# Side-chain replacements in a minibinder against an ASCH domain-containing protein

The target was an ASCH domain-containing protein.

Target sequence: MRYEMGLYNKPFQSIQLGKKVYEVRLYDRKRQLIKQDDEIVFTNLTTAETMAVKVTEIKRYESFKAMYEQIDKKLFDCEELSIKEMLESTYGIYTKEQEKEWGTVAIGVEVIK

Starting binder sequence: SKEARIRSASYRYFRVLKFVVQMLRSGEMTQEQFEEAKEEVVKSIKKAFPTKEDQKRAFELVKEFAKGDTYEDEEEFEMVMEYIEEVFGLVLQ

Co-folded model of the target and the binder:
């Protein structure tokens, strides 16, 4: 299957360069449809550039904290951030109520050619 | 051709505007981030369509694409159309 998602410019470029390997989202109804070997077309929300990726794996966690403690920060392109800083950024987008309701997902991605 | 390039770029910007509305509706984007995204996309559109003529053509094409697409519900469609009008209102002022 092929899905479409938006990305801010910085994570878009990071995935494009192969630095960011895992995209982080709530495991909401839309993300629950995505399986390994599916494709995602990301759209850069700033430039409108598009990029196709293959889903290499789906890793689910009960919380963003659990995810960030188990996956190397380098694979989120977050080497310079503490886990506390990563969580502060994440909770600037998502609420703890959403996290509890849906759980979280790290979507492993690889740029297609 | 120039028309084909404007049409292709207009479609991609329609996609951006729809994604932003979807992210606001889903809680993936706060109202503050939505306002920042609006400022960024206005700048990006002006760069991609550097003349007023091209901006007007893009506006009509983006509206055409939005009307031809599918939506979860009427509220999503109305929000997308409102956002298109707001963004291009700022581009064309």
């Amino acid at each position: 299957m092929r899905y479409e998602m938006g990305l801010y410019n910085k994570p878009f470029q990071s995935i494009q360069l192969g630095k960011k390997v895992y995209e982080v989202r709530l495991y909401d109804r839309k993300r629950q449809l995505i399986k390994q070997d599916d494709e995602i077309v990301f759209t850069n929300l700033t430039t409108a550039e598009t990029m196709a990726v293959k889903v290499t794996e789906i890793k689910r966690y009960e919380s963003f904290k659990a995810m960030y403690e188990q996956i190397d920060k380098k694979l989120f392109d977050c080497e310079e951030l503490s886990i506390k800083e990563m969580l502060e950024s994440t909770y600037g987008i998502y609420t703890k109520e959403q996290e509890k309701e849906w759980g979280t997902v790290a979507i492993g991605v690889e740029v297609i050619k | 051709s120039k028309e084909a390039r404007i049409r292709s770029a207009s479609y991609r910007y329609f996609r951006v505007l729809k994604f932003v509305v979807q992210m606001l509706r889903s809680g993936e984007m706060t109202q503050e981030q939505f306002e920042e995204a609006k400022e960024e996309v206005v700048k990006s559109i002006k760069k991609a369509f550097p003349t007023k003529e091209d901006q007007k053509r893009a506006f009509e094409l983006v509206k055409e694409f939005a009307k031809g697409d599918t939506y979860e519900d009427e509220e999503e469609f109305e929000m997308v159309m409102e956002y298109i009008e707001e963004v291009f209102g700022l581009v064309l002022q």

Nothing was measured experimentally; all structures and effects on binding were computed by a model.

1. The first candidate carried F34K/L90E, in binder helices 2 and 4, where neither original residue had a steady contact with the target. It was predicted to perform on a par with the starting design, which remained the incumbent, the best design so far. The new lysine and glutamate made no lasting contact either, which probably explains why exchanging two hydrophobic side chains for charged ones mattered so little.

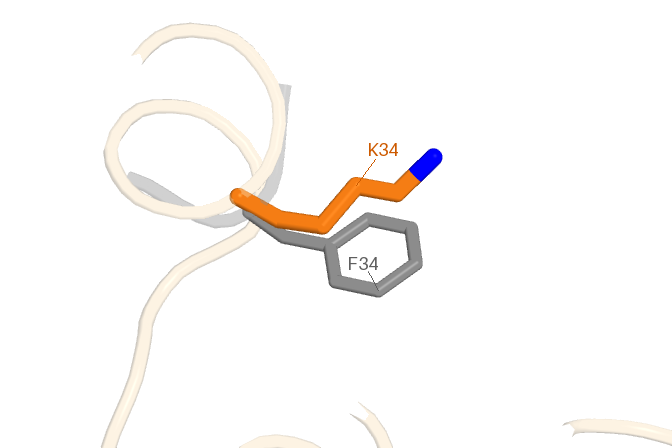
Close-up of F34K, with the old side chain gray and the new one orange; target residues, blue in close-ups, are too distant to be drawn here. Throughout, dashed lines are the polar contacts of just the one model drawn; the discussion ignores those that don't recur across predictions.

2. S26L replaced a serine in binder helix 1 that only grazed target Q98. Carrying it, the binder was impaired in predicted binding relative to the incumbent, and the replacement was dropped. The candidate could not be placed reliably on the target, so no contacts were available to explain the loss.

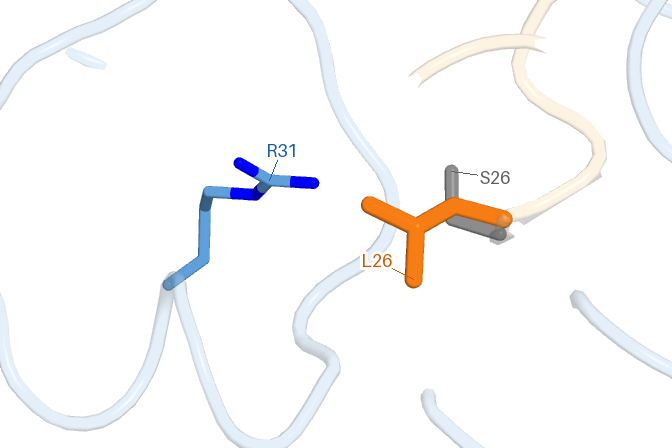
S26L, shown with target R31.

3. R15K changed the helix 1 arginine that formed a salt bridge with target E4. The prediction was a probable improvement, and this candidate became the incumbent. K15 kept the salt bridge, and binder R12 gained a hydrogen bond to the backbone of target A48. With the charge conserved, the benefit may have come from a better fit of lysine's smaller charged group beside E4, or from the adjustment at R12.

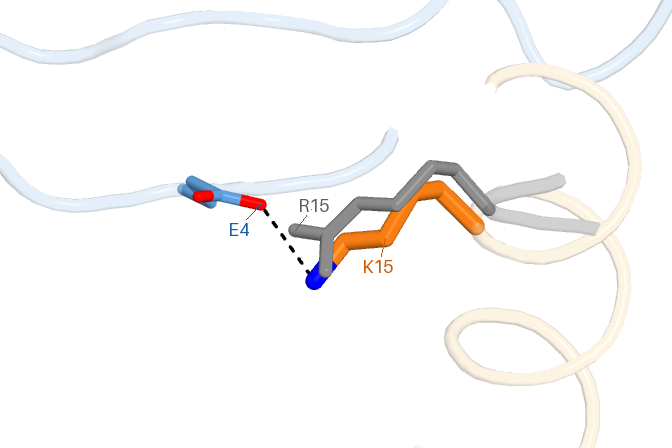
R15K, shown with target E4.

4. E28D/A37V altered the binder's loop after helix 1 and a position in helix 2. Binder E28 had formed salt bridges with target R25 and R31 while lying near the like charge of target D28; A37 had no steady contact. Relative to the incumbent, modelled binding improved, and both replacements were carried forward. Binder D28, still near target D28, bridged to R31 and both hydrogen-bonded to and rested against target Y94, while V37 met target Y8. Binder M23 and T30 gained contacts with target G6 and I93, respectively, and R12 lost its hydrogen bond. Either the shorter acid or the added hydrophobic contact could have been responsible.

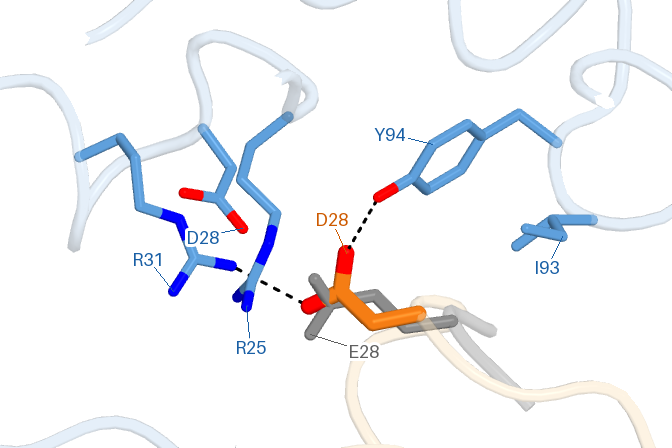
Binder E28D, shown with target R25, D28, R31, I93 and Y94.

5. Q33M replaced a helix 2 glutamine that had only brushed target Y8 and I93. Adding it was expected to make binding tighter, and it joined the incumbent. M33 settled against both residues. A flexible, nonpolar side chain probably suited this aromatic and aliphatic surface better than an amide, which is costly to remove from water without a hydrogen-bonding partner.

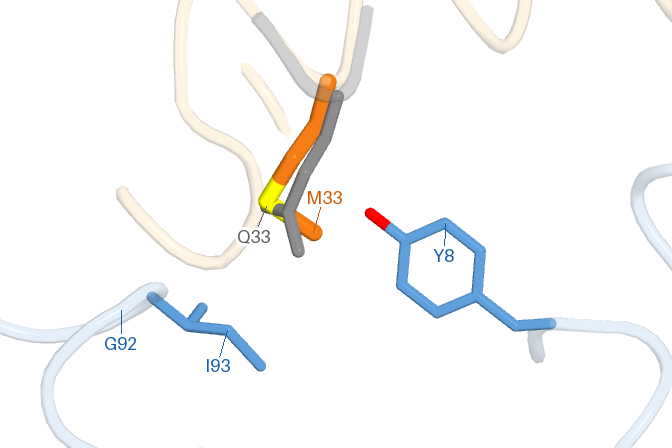
Q33M, shown with target Y8, G92 and I93.

6. V20T changed a helix 1 valine in marginal contact with target L45. Against the target, this form was predicted to perform about as well as the incumbent, and V20 was kept. The similarly shaped threonine made the same slight contact, and binder E40 came to rest against target T46. The position seemed too lightly engaged for a hydroxyl in place of a methyl to matter.

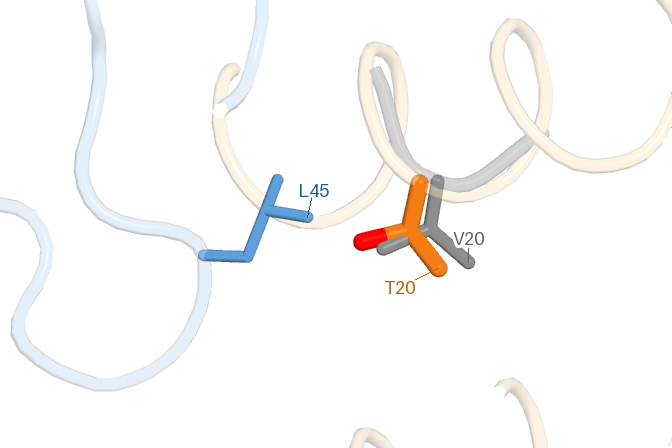
V20T, shown with target L45.

7. F19H replaced the helix 1 phenylalanine that lay against target E4, M5, G6 and T43. With histidine there, the binder was improved in computed binding and became the new incumbent. H19 preserved all of those contacts and added a hydrogen bond to T43. The imidazole apparently covered the same patch while offering the threonine a polar partner, which a phenyl ring cannot do.

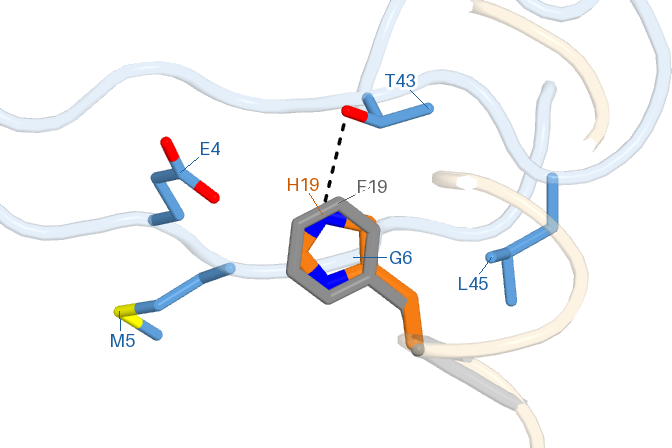
F19H, shown with target E4, M5, G6, T43 and L45.

8. D28A removed the binder's loop carboxylate, which in the current incumbent bridged to both target R25 and R31, lay near target D28, and met Y94 through packing and a hydrogen bond. The model indicated a probable impairment, so the aspartate stayed. A28 retained only the packing against Y94. Binder G27 gained a backbone hydrogen bond to target Q98, but the H19 hydrogen bond to target T43 disappeared, as did the contacts of M23 with target G6 and T30 with target I93. The carboxylate's polar interactions may therefore have helped to seat the neighbouring interface as well.

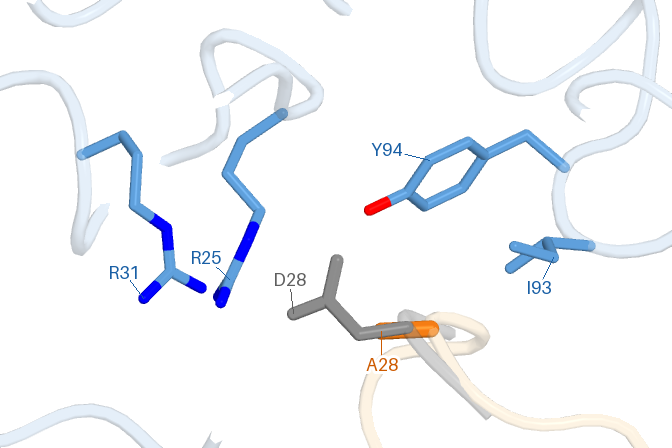
Binder D28A, shown with target R25, R31, I93 and Y94.

9. D28V put a branched, nonpolar side chain in place of the same binder aspartate, the partner of target R25, R31 and Y94. Predicted binding deteriorated sharply, and the incumbent stood. Like alanine, valine kept only the packing against Y94, with the same losses at binder H19, M23 and T30. New hydrogen bonds from binder Y13 to the target T47 backbone, and from the S26 and G27 backbone to target Q98, did not compensate. Nonpolar bulk beside the arginines may have added to the cost of losing the charge.

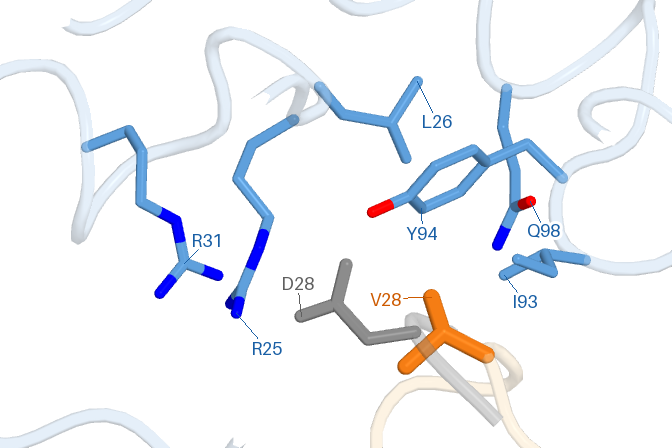
Binder D28V, shown with target R25, L26, R31, I93, Y94 and Q98.

10. Y13M/Q22D changed two helix 1 residues: Y13 had leaned on target A48, and Q22 had just reached target K30. The pair was expected to make binding no different and was not retained. M13 had no steady contact, and D22 stayed at the fringe of K30 without forming a salt bridge. Both positions appeared peripheral, although offsetting effects could not be excluded.

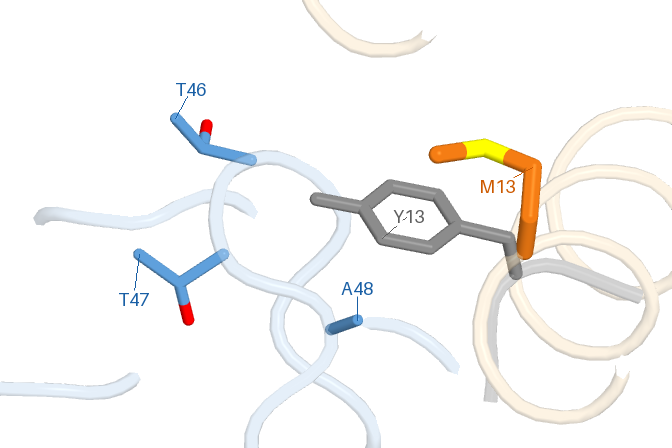
Y13M, shown with target T46, T47 and A48.

11. V16F enlarged the helix 1 valine that sat against target L45 and A48. This form was predicted to perform far worse than the incumbent and was set aside. No dependable bound arrangement emerged, so the new contacts were unknown. A plausible inference is that a space suited to valine could not take a phenyl ring without pushing the helix away from the target.

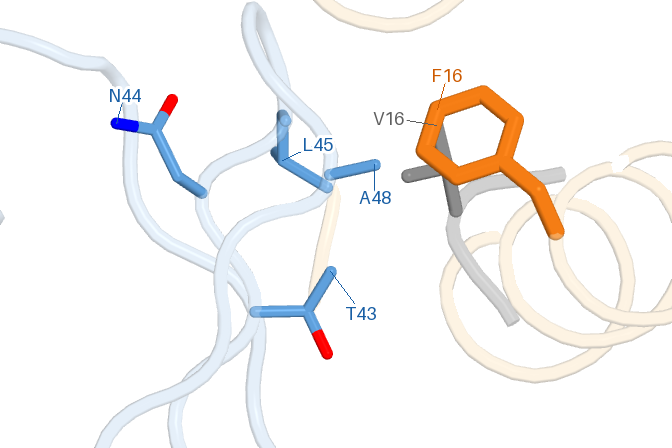
V16F, shown with target T43, N44, L45 and A48.

12. S26E introduced an acid at the binder serine, which by now lightly touched target D28, R31 and Q98. Carrying it, the binder was essentially unchanged in predicted binding, and S26 remained. E26 formed salt bridges with target K30 and R31, and the binder G27 backbone hydrogen-bonded to target Q98. The new ion pairs may only have repaid the cost of desolvating and ordering a flexible, charged side chain.

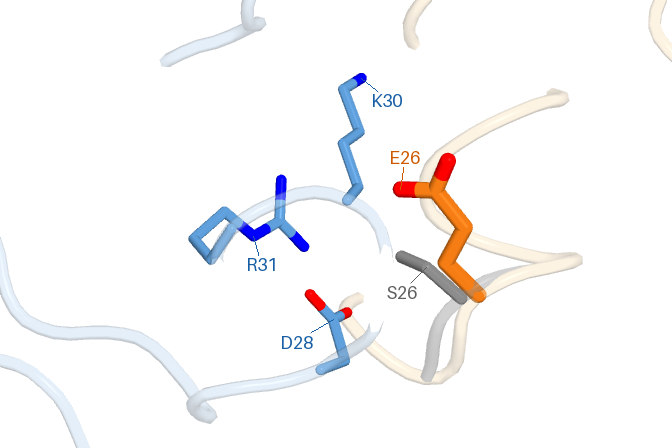
S26E, shown with target D28, K30 and R31.

13. T30Q lengthened the binder loop threonine that rested on target I93. The computed outcome was a probable impairment, and the incumbent was kept. Q30 still contacted I93 and added a hydrogen bond to its backbone, but binder M33 lost its hold on that residue. The glutamine seems to have gained a polar contact at the expense of a more useful hydrophobic one.

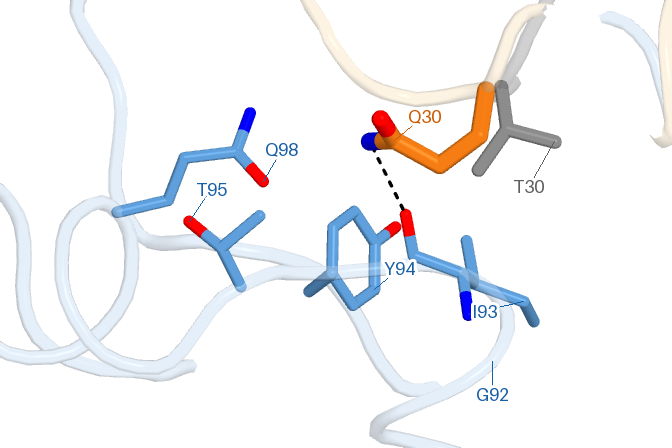
T30Q, shown with target G92, I93, Y94, T95 and Q98.

14. S26H placed an imidazole at the serine bordering target D28, R31 and Q98. Relative to the incumbent, modelled binding stayed about the same, and the replacement was not adopted. H26 only skimmed target D28, while the binder G27 backbone again bonded to target Q98. That bond had now accompanied both neutral and unfavourable predictions, suggesting that it contributed little.

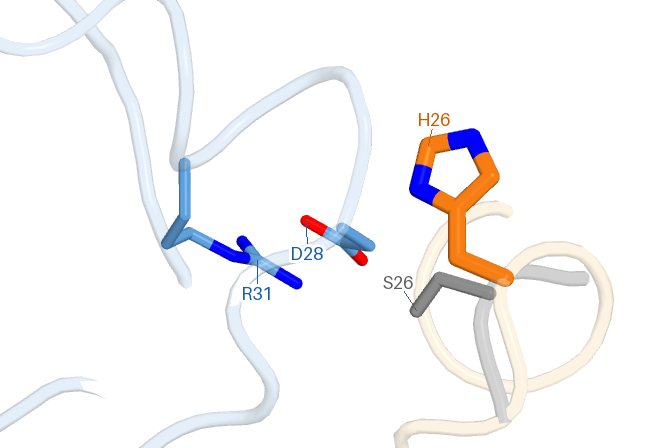
S26H, shown with target D28 and R31.

15. S26T added a methyl group to the same serine, with its faint contacts to target D28, R31 and Q98. The addition was expected to make no real difference to binding, leaving the incumbent in place. T26 made only glancing contact with target D28 and Q98, consistent with a conservative change at the rim of the interface.

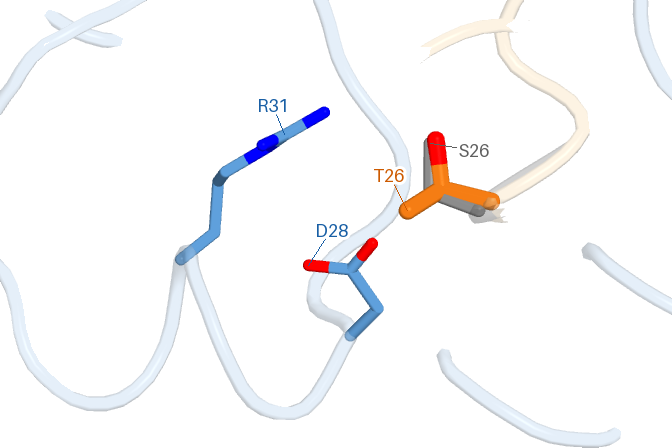
S26T, shown with target D28 and R31.

16. H19F/S26H combined histidine at that rim position with a return to phenylalanine at position 19, where H19 had covered target E4, M5, G6 and T43 and hydrogen-bonded to T43. The candidate was predicted to perform worse than the incumbent and was discarded. F19 covered the same residues without the hydrogen bond, H26 grazed target Q98, and the G27 backbone bonded to Q98. Because S26H alone had been neutral, the loss most likely arose at position 19, in agreement with candidate 7.

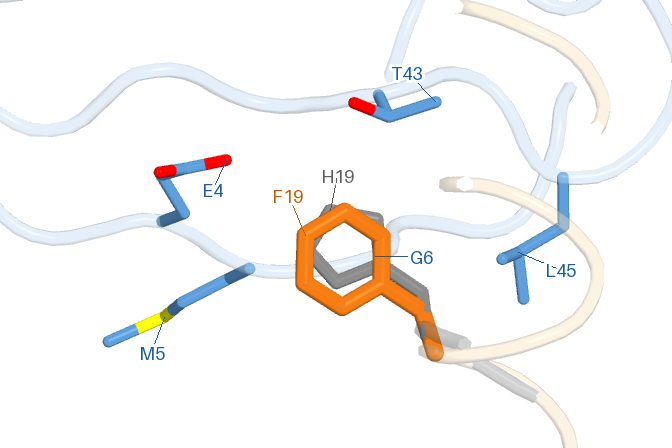
H19F, shown with target E4, M5, G6, T43 and L45.

17. M23Q/S26Y replaced the helix 1 methionine that lay across target G6, Y8 and L45, together with the lightly engaged S26. Carrying both, the binder was impaired in computed binding, and neither was kept. Q23 made only slight contact with target G6, L7 and L45, and Y26 scarcely reached target Q98. Loss of the methionine's nonpolar packing was a plausible cause, but neither replacement was tested alone, and leucine had already shown that position 26 could carry a penalty.

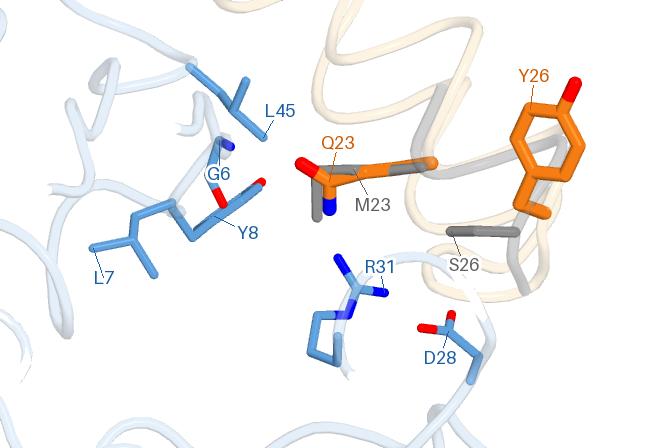
M23Q/S26Y, shown with target G6, L7, Y8, D28, R31 and L45.

18. H19F/M33A exchanged the histidine bonded to target T43 and truncated the methionine that lay against target Y8 and I93. Predicted binding deteriorated greatly, and the incumbent was retained. F19 again kept the ring contacts without the hydrogen bond, while A33 hardly reached Y8 and no longer met I93. The drop exceeded that of candidate 16, which also carried H19F, suggesting that removing the methionine imposed a further cost.

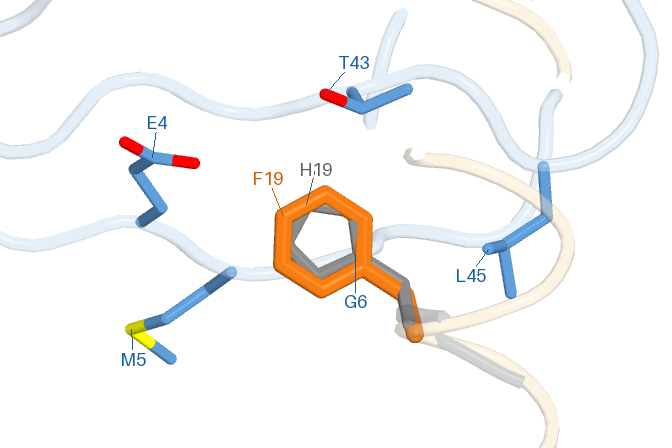
H19F, shown with target E4, M5, G6, T43 and L45.

19. K15E reversed the charge of the helix 1 lysine paired with target E4. It was expected to make binding far weaker and was not carried forward. E15 placed a carboxylate close to that of E4, so repulsion probably took the place of attraction. Together with the salt bridges formed by both arginine and lysine, this pointed to a need for positive charge here.

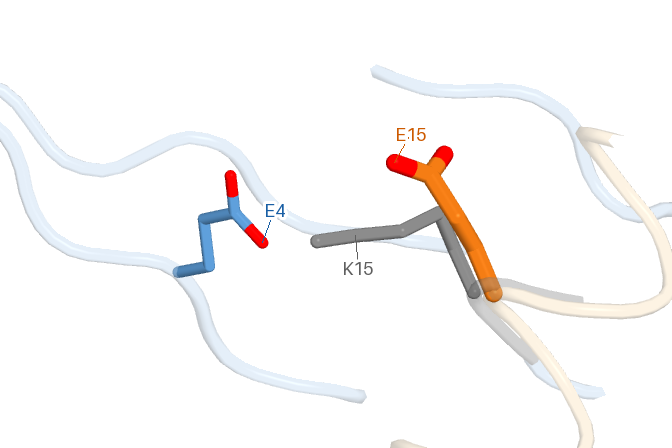
K15E, shown with target E4.

The best design overall was candidate 7, which carried R15K/F19H/E28D/Q33M/A37V. It was predicted to bind far better than the starting design, and its interface was modelled with confidence.

Final binder sequence: SKEARIRSASYRYFKVLKHVVQMLRSGDMTQEMFEEVKEEVVKSIKKAFPTKEDQKRAFELVKEFAKGDTYEDEEEFEMVMEYIEEVFGLVLQ

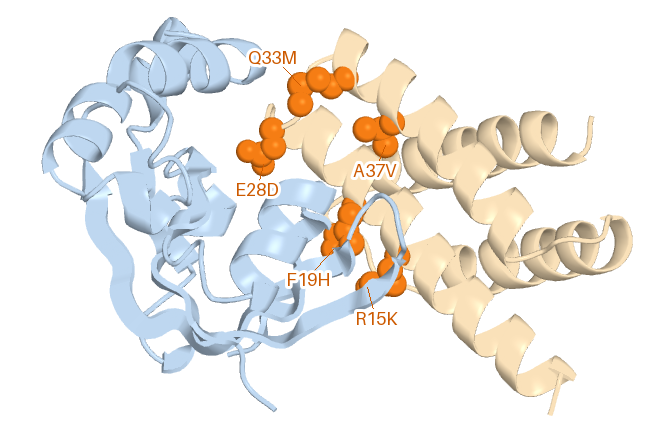
The whole final complex, with the target pale blue, the binder pale orange and the side chains that differ from the start as orange spheres.

Along binder helix 1, the predictions favoured a positive charge at position 15 opposite target E4, with lysine preferred to arginine, and a compact valine at 16 against target L45 and A48. At 19 they favoured histidine, a ring that could also hydrogen-bond to target T43. Methionine at 23, spanning target G6, Y8 and L45, appeared useful on less direct evidence. In the binder's loop, the preferred residues were aspartate at 28, facing target R25, R31 and Y94, and the short threonine at 30 beside target I93. In helix 2, a long nonpolar side chain at 33 suited target Y8 and I93. Valine at 37 also met Y8, although its contribution was never separated from that of E28D.

The predictions disfavoured an acid at binder position 15, a large ring at 16, nonpolar residues at 28, glutamine at 30 and probably truncation at 33. Position 26 accepted glutamate, histidine or threonine without benefit but did not tolerate leucine, and the replacements tried at 13, 20, 22, 34 and 90 made little difference. Extra salt bridges or hydrogen bonds did not by themselves improve predicted binding; the favoured candidates added contacts while preserving the packing already in place.